A tyrosine at the end of a leucine-rich helix marks one edge of the binding site on this target, an AraC family transcriptional regulator from Leucobacter. Across the site lie a helix studded with arginines and, beyond it, a tryptophan.

Target sequence: MGESRSAILLLGALLLEAYGDGGARLLTAQHRDANPDHALVRRFQLAVRVAPNATHGVAWHARALGVSTRTLTELVRDVSDATPGELVRAGIAAEAARRLRASGDPIYRVAAQLGFSDPAYFSRFVRRELGAAPGQLRAAR

The starting design, an 80-residue minibinder with four helices: SEAAERGEAFLDSLSPEGLREKAAVVRAAFPGADFSGDASRSNPNYVAFMLRVSEIVDPDSDAFFSVARLLWEIVRRADQ

Each design was made by substituting binder residues in the parent, meaning the best design so far. All structures and changes in binding described here were computed, and none was measured.

## Design 1: A29F

The substitution was A29F, and the predicted call was little change in binding. In binder helix 2, alanine had touched target L11, while phenylalanine also reached A7 and I8. However, binder F30, R41 and P44 lost their respective contacts with target L11, V50 and W60, perhaps cancelling the gain. The starting design remained the parent.

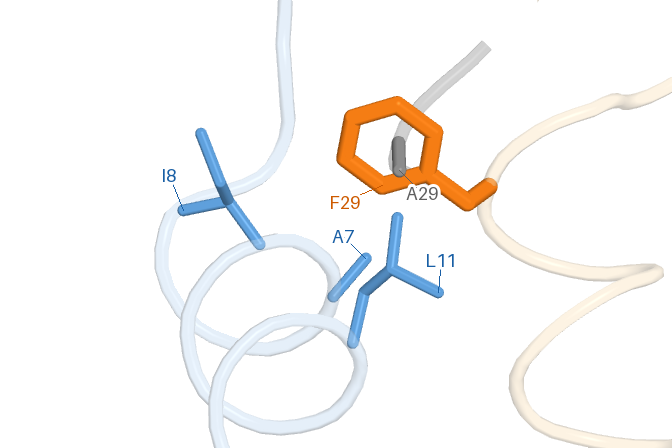
A29F beside target A7, I8 and L11, with the old side chain in gray, the new one in orange and target residues in blue. These views use one predicted model apiece and draw its polar contacts as dashes; the text counts only contacts that most of the models share.

## Design 2: V25I

Where V25I was made, predicted affinity was preserved. Valine, in binder helix 2, had nestled among target L10, L11 and L14. Isoleucine stayed against L10 and L11 but lost L14, so its extra carbon brought no evident benefit. Valine stayed.

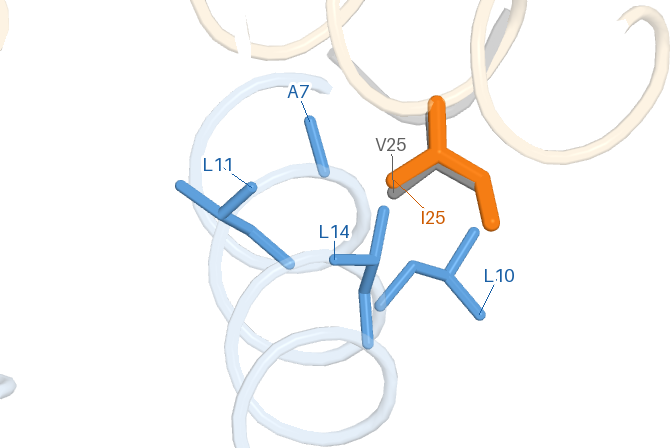
V25I with target A7, L10, L11 and L14.

## Design 3: L51A

The L51A variant showed far better predicted binding and became the parent. Leucine, in binder helix 3, had rested against target L46 and A47, whereas alanine met R43 and L46. Along the same helix, binder V47, A48 and R52 gained contacts with target A47, A64 and R43, respectively. The smaller side chain probably let the whole helix settle closer.

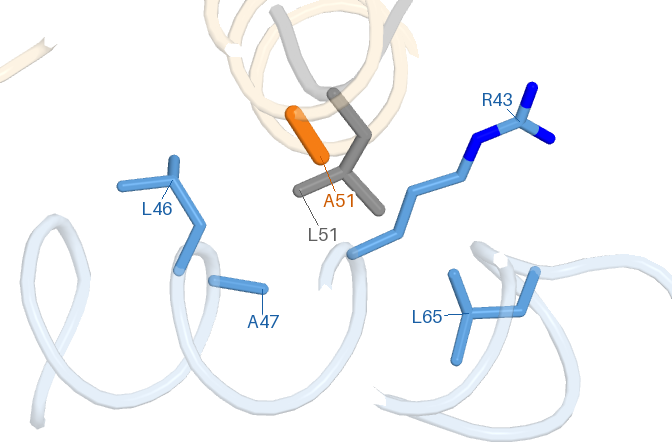
L51A with target R43, L46, A47 and L65.

## Design 4: R41V and E55L

Together, R41V and E55L were predicted to leave the binder far less able to bind. Binder loop residue R41 had hydrogen-bonded to the backbone of target V50, which a valine side chain cannot do. In helix 3, leucine touched target A39 and R43 but gave up glutamate's salt bridge to R43 and backbone bond with H31. Either substitution could have been responsible, and neither was kept.

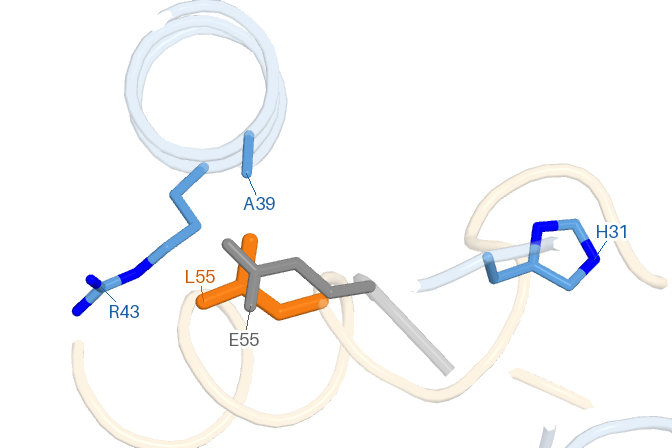
E55L with target H31, A39 and R43.

## Design 5: F30K

F30K got a look, and it greatly impaired predicted binding. This binder loop residue traded a hydrophobic contact with target L11 for a salt bridge with target E3, and helix 3 lost some packing too. A charge pair on a target loop was probably poor compensation for uncovering a leucine. Phenylalanine stayed.

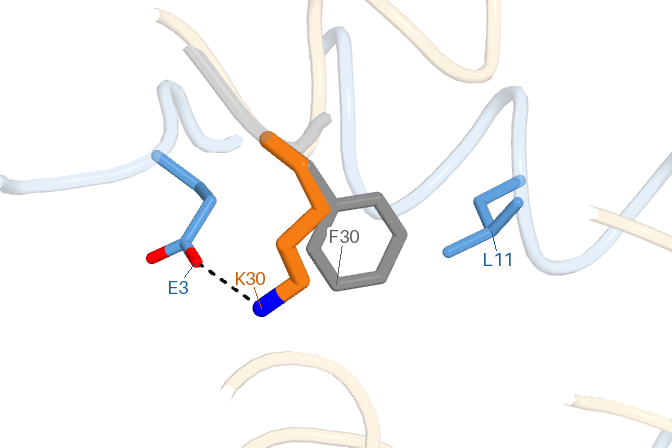
F30K with target E3 and L11.

## Design 6: S42D and L70I

For S42D with L70I, the predicted call was enhanced binding, and both were carried forward. Binder loop position 42 only grazed the target near H56 and W60, before and after. In helix 4, isoleucine leaned on target Y19 as leucine had. The gains lay elsewhere: binder S66 formed hydrogen bonds to Y19, and binder F10 reached target L14. A subtle repositioning seemed likely, though neither substitution could be credited alone.

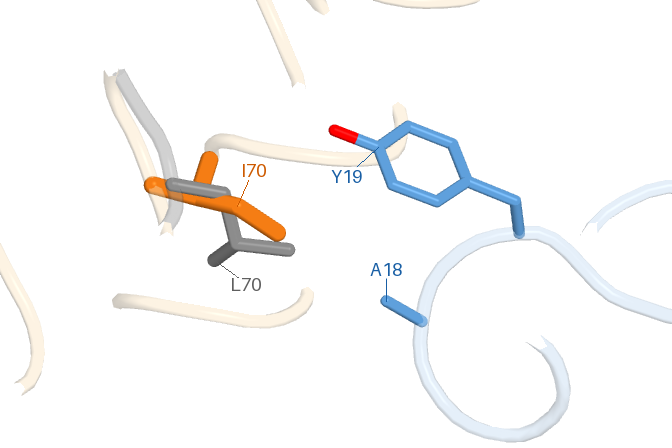
L70I with target A18 and Y19.

## Design 7: R41H and I56A

Where R41H and I56A were made, predicted affinity fell sharply. Binder position 41 exchanged its hydrogen bond to target V50 for one from its own backbone to target H56. In helix 3, alanine kept backbone bonding with target T28 but lost isoleucine's contact with L27. Binder F10 also left target L14. The effects of the substitutions could not be separated, and both were dropped.

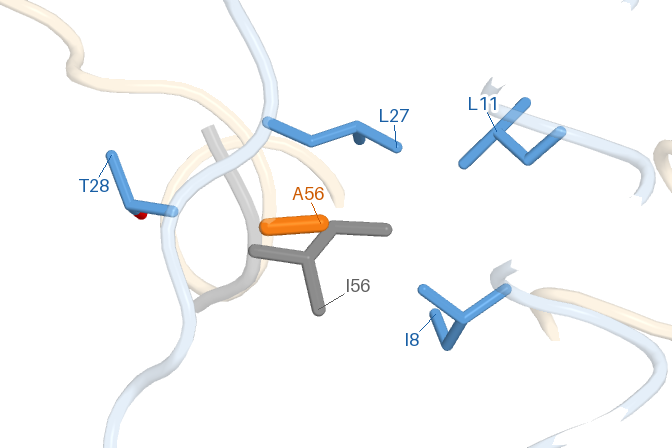
I56A with target I8, L11, L27 and T28.

## Design 8: I56W

The I56W variant showed essentially unchanged binding in the prediction. Tryptophan gave up target L27 but reached E3, I8 and A29 on the target, while the backbone bond with T28 survived. This position apparently had room for a large ring that swapped one patch of contact for another. The parent kept isoleucine.

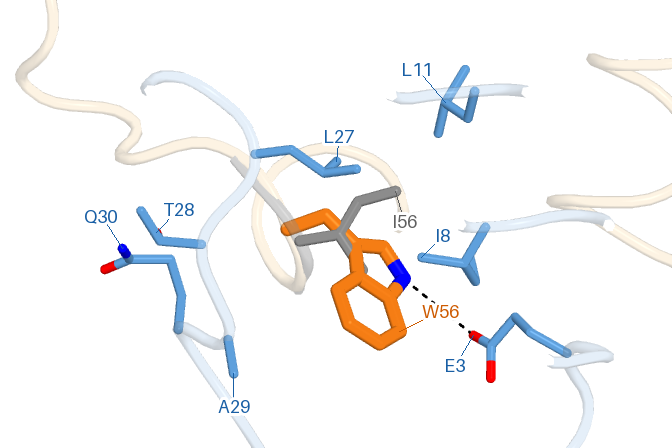
I56W with target E3, I8, L27, T28 and A29.

## Design 9: A29F

On the current parent, A29F was predicted to leave the binder much less able to bind, and it was not kept. As before, the ring added target A7 and I8 to alanine's contact with L11, while binder F30 lost L11. These local changes did not explain the different outcome, though the intervening substitutions may have left less freedom to accommodate bulk.

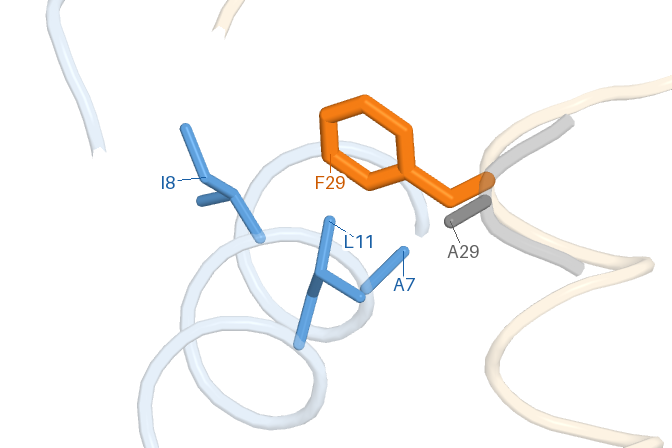
A29F with target A7, I8 and L11.

## Design 10: E55R

A look at E55R found predicted binding severely impaired. Glutamate in binder helix 3 had formed a salt bridge with target R43, whereas arginine merely brushed H31. New salt bridges appeared from binder R41 and D42 to target E95 and R99, but R41 lost target V50 and binder P44 lost W60 and A64. Reversing the charge beside the target's arginines probably shifted the binder's position. Glutamate stayed.

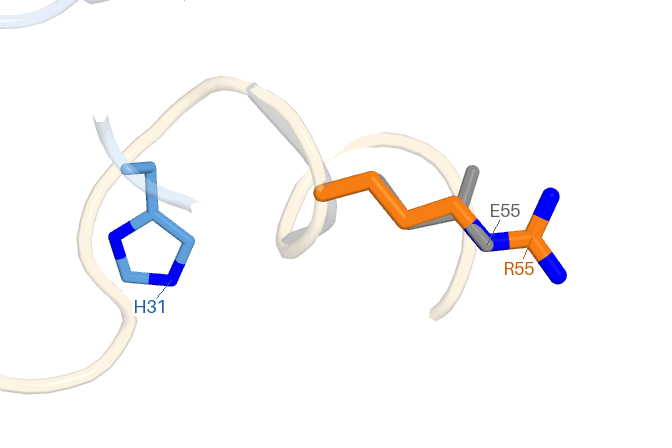
E55R near target H31, with the old binder laid onto the new pose.

## Design 11: R52A

For R52A, the predicted call was enhanced binding, making this design the parent. Arginine in binder helix 3 had lain against target R43, putting like charges together, while alanine scarcely reached it. Binder E55 switched its salt bridge from target R43 to R42, and binder I70 lost contact with target Y19. Relief of repulsion was the likeliest source of the gain.

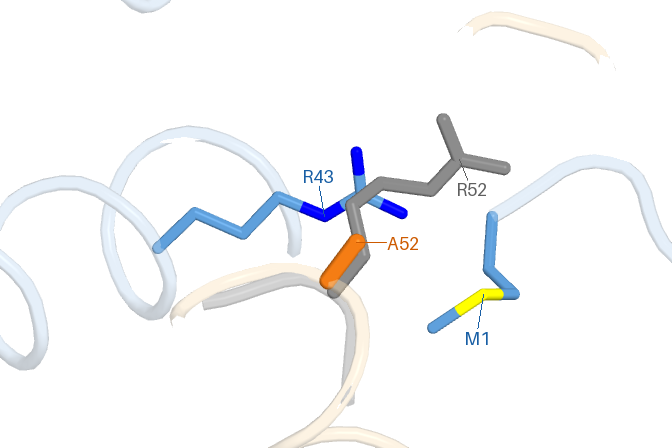
R52A with target M1 and R43.

## Design 12: S66V and V67F

Where S66V and V67F were made, modelled affinity dropped steeply. Both positions, in binder helix 4, lost their hydrogen bonds to target Y19. Phenylalanine kept target L15 and Y19 and added G23 and L26, but binder A63 and L71 lost their contacts with target leucines. New backbone bonds from binder helix 1 to Y19 apparently could not repay the disruption. The pair was discarded, with each one's share unknown.

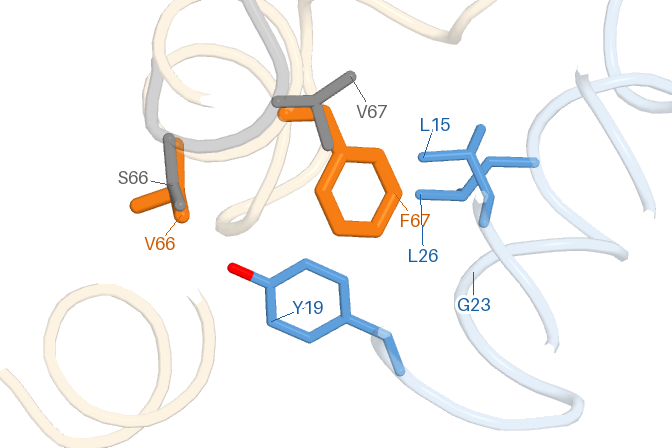
V67F and S66V with target L15, Y19, G23 and L26.

## Design 13: F65Q

The F65Q variant showed about the same predicted binding. Phenylalanine in binder helix 4 had touched target V50, and glutamine found no lasting partner on the target. That suggested the aromatic contact contributed little. The parent was unchanged.

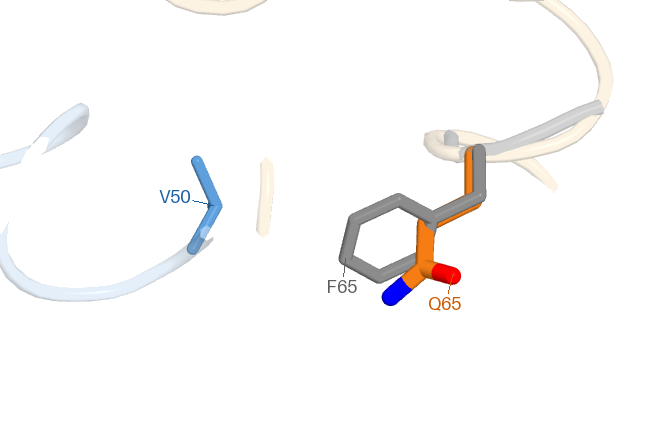
F65Q with target V50.

## Design 14: A29F

With R52A now in place, A29F was expected to leave the binder less able to bind. The ring extended beyond target L11 to E3, A7 and I8, and again binder F30 lost L11. Touching more of the target had not helped on any of these parents, and alanine stayed.

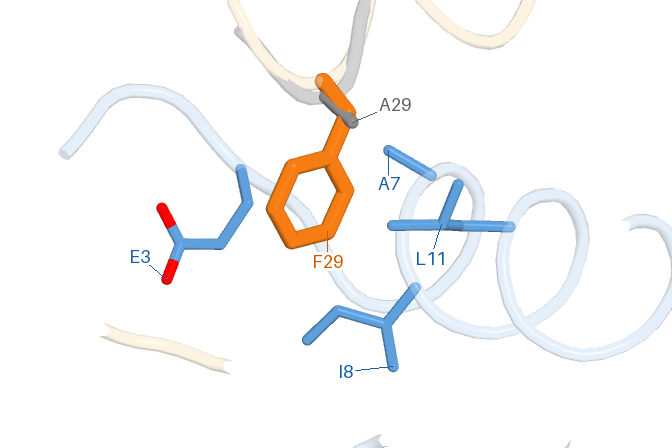
A29F with target E3, A7, I8 and L11.

## Design 15: K22R

K22R got a look, and it hardly moved predicted binding. In binder helix 2, both lysine and arginine lay along target L14 and formed a salt bridge with E17. Either offered a long stem with a positive tip, which seemed to be enough. Lysine stayed.

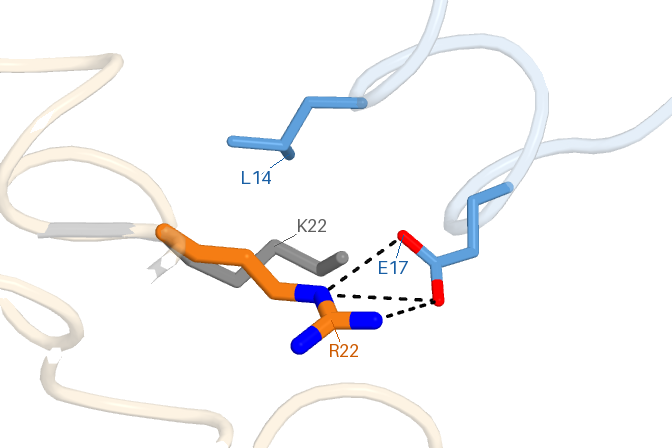
K22R with target L14 and E17.

## Design 16: P44L

The predicted call for P44L was reduced binding. Proline, early in binder helix 3, had sat against target W60 and A64. Leucine kept both and added R63, although binder I56 lost target L27. The local contacts offered no clear explanation, but proline's rigidity may have helped shape the start of the helix. It was retained.

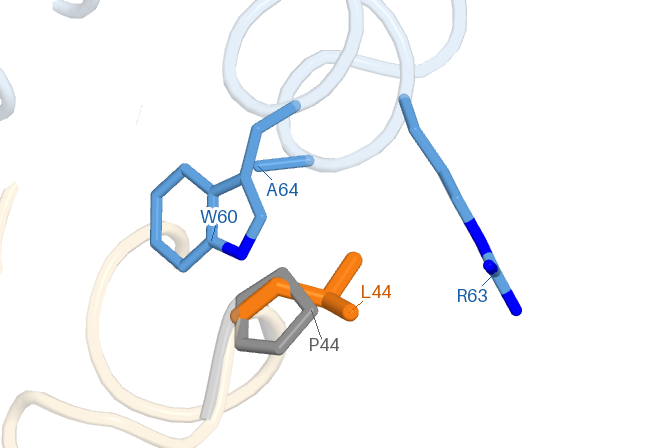
P44L with target W60, R63 and A64.

## Design 17: V25I and P31K

Where V25I and P31K were combined, predicted affinity declined. Isoleucine again lost target L14. In the binder loop, proline had only skimmed target G2, while lysine formed a salt bridge with E3. Since V25I alone had been neutral on an earlier parent, suspicion fell on P31K, though this was not isolated. Neither was kept.

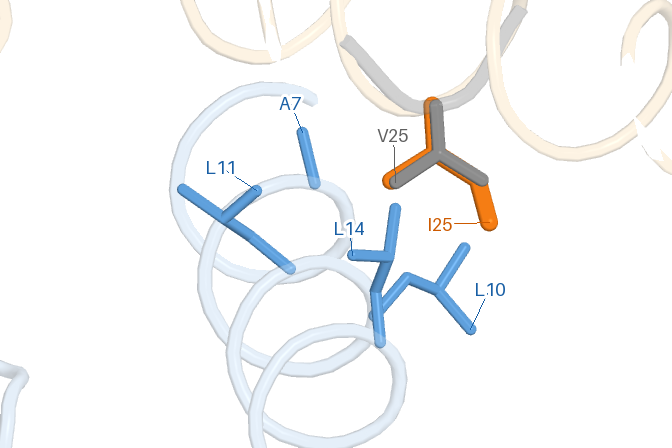
V25I with target A7, L10, L11 and L14.

## Design 18: P59S

The P59S variant showed far poorer predicted binding. This binder loop proline had rested on target L46, whereas serine hydrogen-bonded to R49. Binder A48 and I56 also lost target A64 and L27, respectively. The new bond probably could not replace proline's nonpolar contact and its restraint on the loop, and proline stayed.

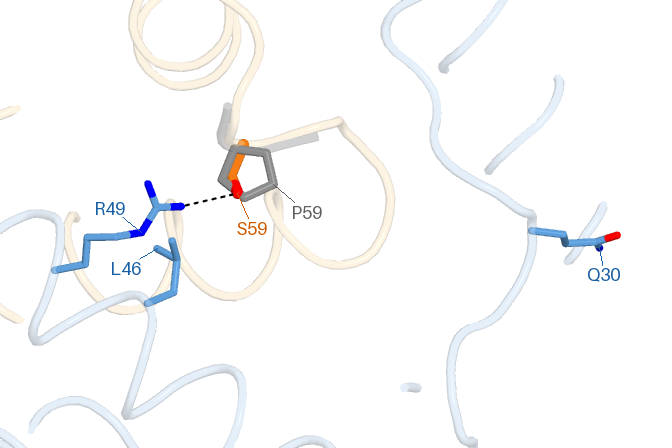
P59S with target Q30, L46 and R49.

## Design 19: A51Q and A52L

A51Q with A52L was predicted to leave the binder far less able to bind, and the pair was dropped. Glutamine kept target L46 and hydrogen-bonded to the backbone of R43, while leucine found no stable contact. Binder R41 and P44 came away from target V50, W60 and A64. Bulk may have propped helix 3 off the target, in keeping with L51A, though neither substitution was tested alone.

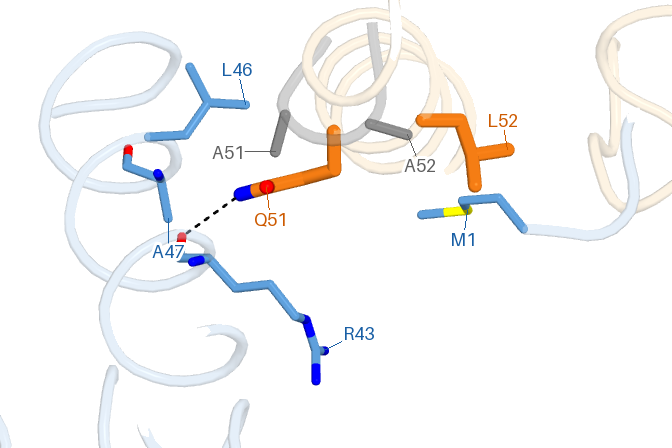
A51Q and A52L with target M1, R43, L46 and A47.

## What the predictions favored

The best was design 11, carrying S42D, L51A, R52A and L70I. Its predicted binding was far better than that of the starting design, and its interface was modelled with confidence.

Final sequence: SEAAERGEAFLDSLSPEGLREKAAVVRAAFPGADFSGDASRDNPNYVAFMAAVSEIVDPDSDAFFSVARILWEIVRRADQ

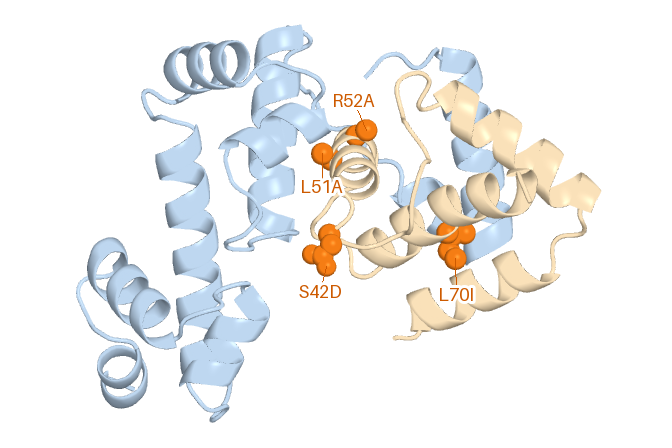
The whole final complex, with the target in pale blue, the binder in pale orange and side chains that differ from the start as orange spheres.

Against the target's arginine-bearing helix, the predictions favored small side chains and complementary charge: alanine at binder positions 51 and 52, and glutamate at 55 near target R42 and R43. They also favored keeping binder P44 against target W60 and A64, and binder P59 against target L46. Binder R41 bonded to the backbone of target V50, but was only ever replaced alongside another substitution.

Along the leucine-rich helix, the favored surface was largely hydrophobic, with binder F10, V25, A29, F30, L71 and I74 covering target L11 and L14. Lysine or arginine at binder position 22 suited target E17. At target Y19, the best design combined packing with hydrogen bonds from binder R6, S66 and V67. There was some latitude elsewhere, as binder position 56 tolerated tryptophan and 65 tolerated glutamine.

The predictions argued against bulk at binder positions 29 and 51, positive charge at 52 or 55, and trading the nonpolar contacts of F30 or P59 for a new salt bridge or hydrogen bond.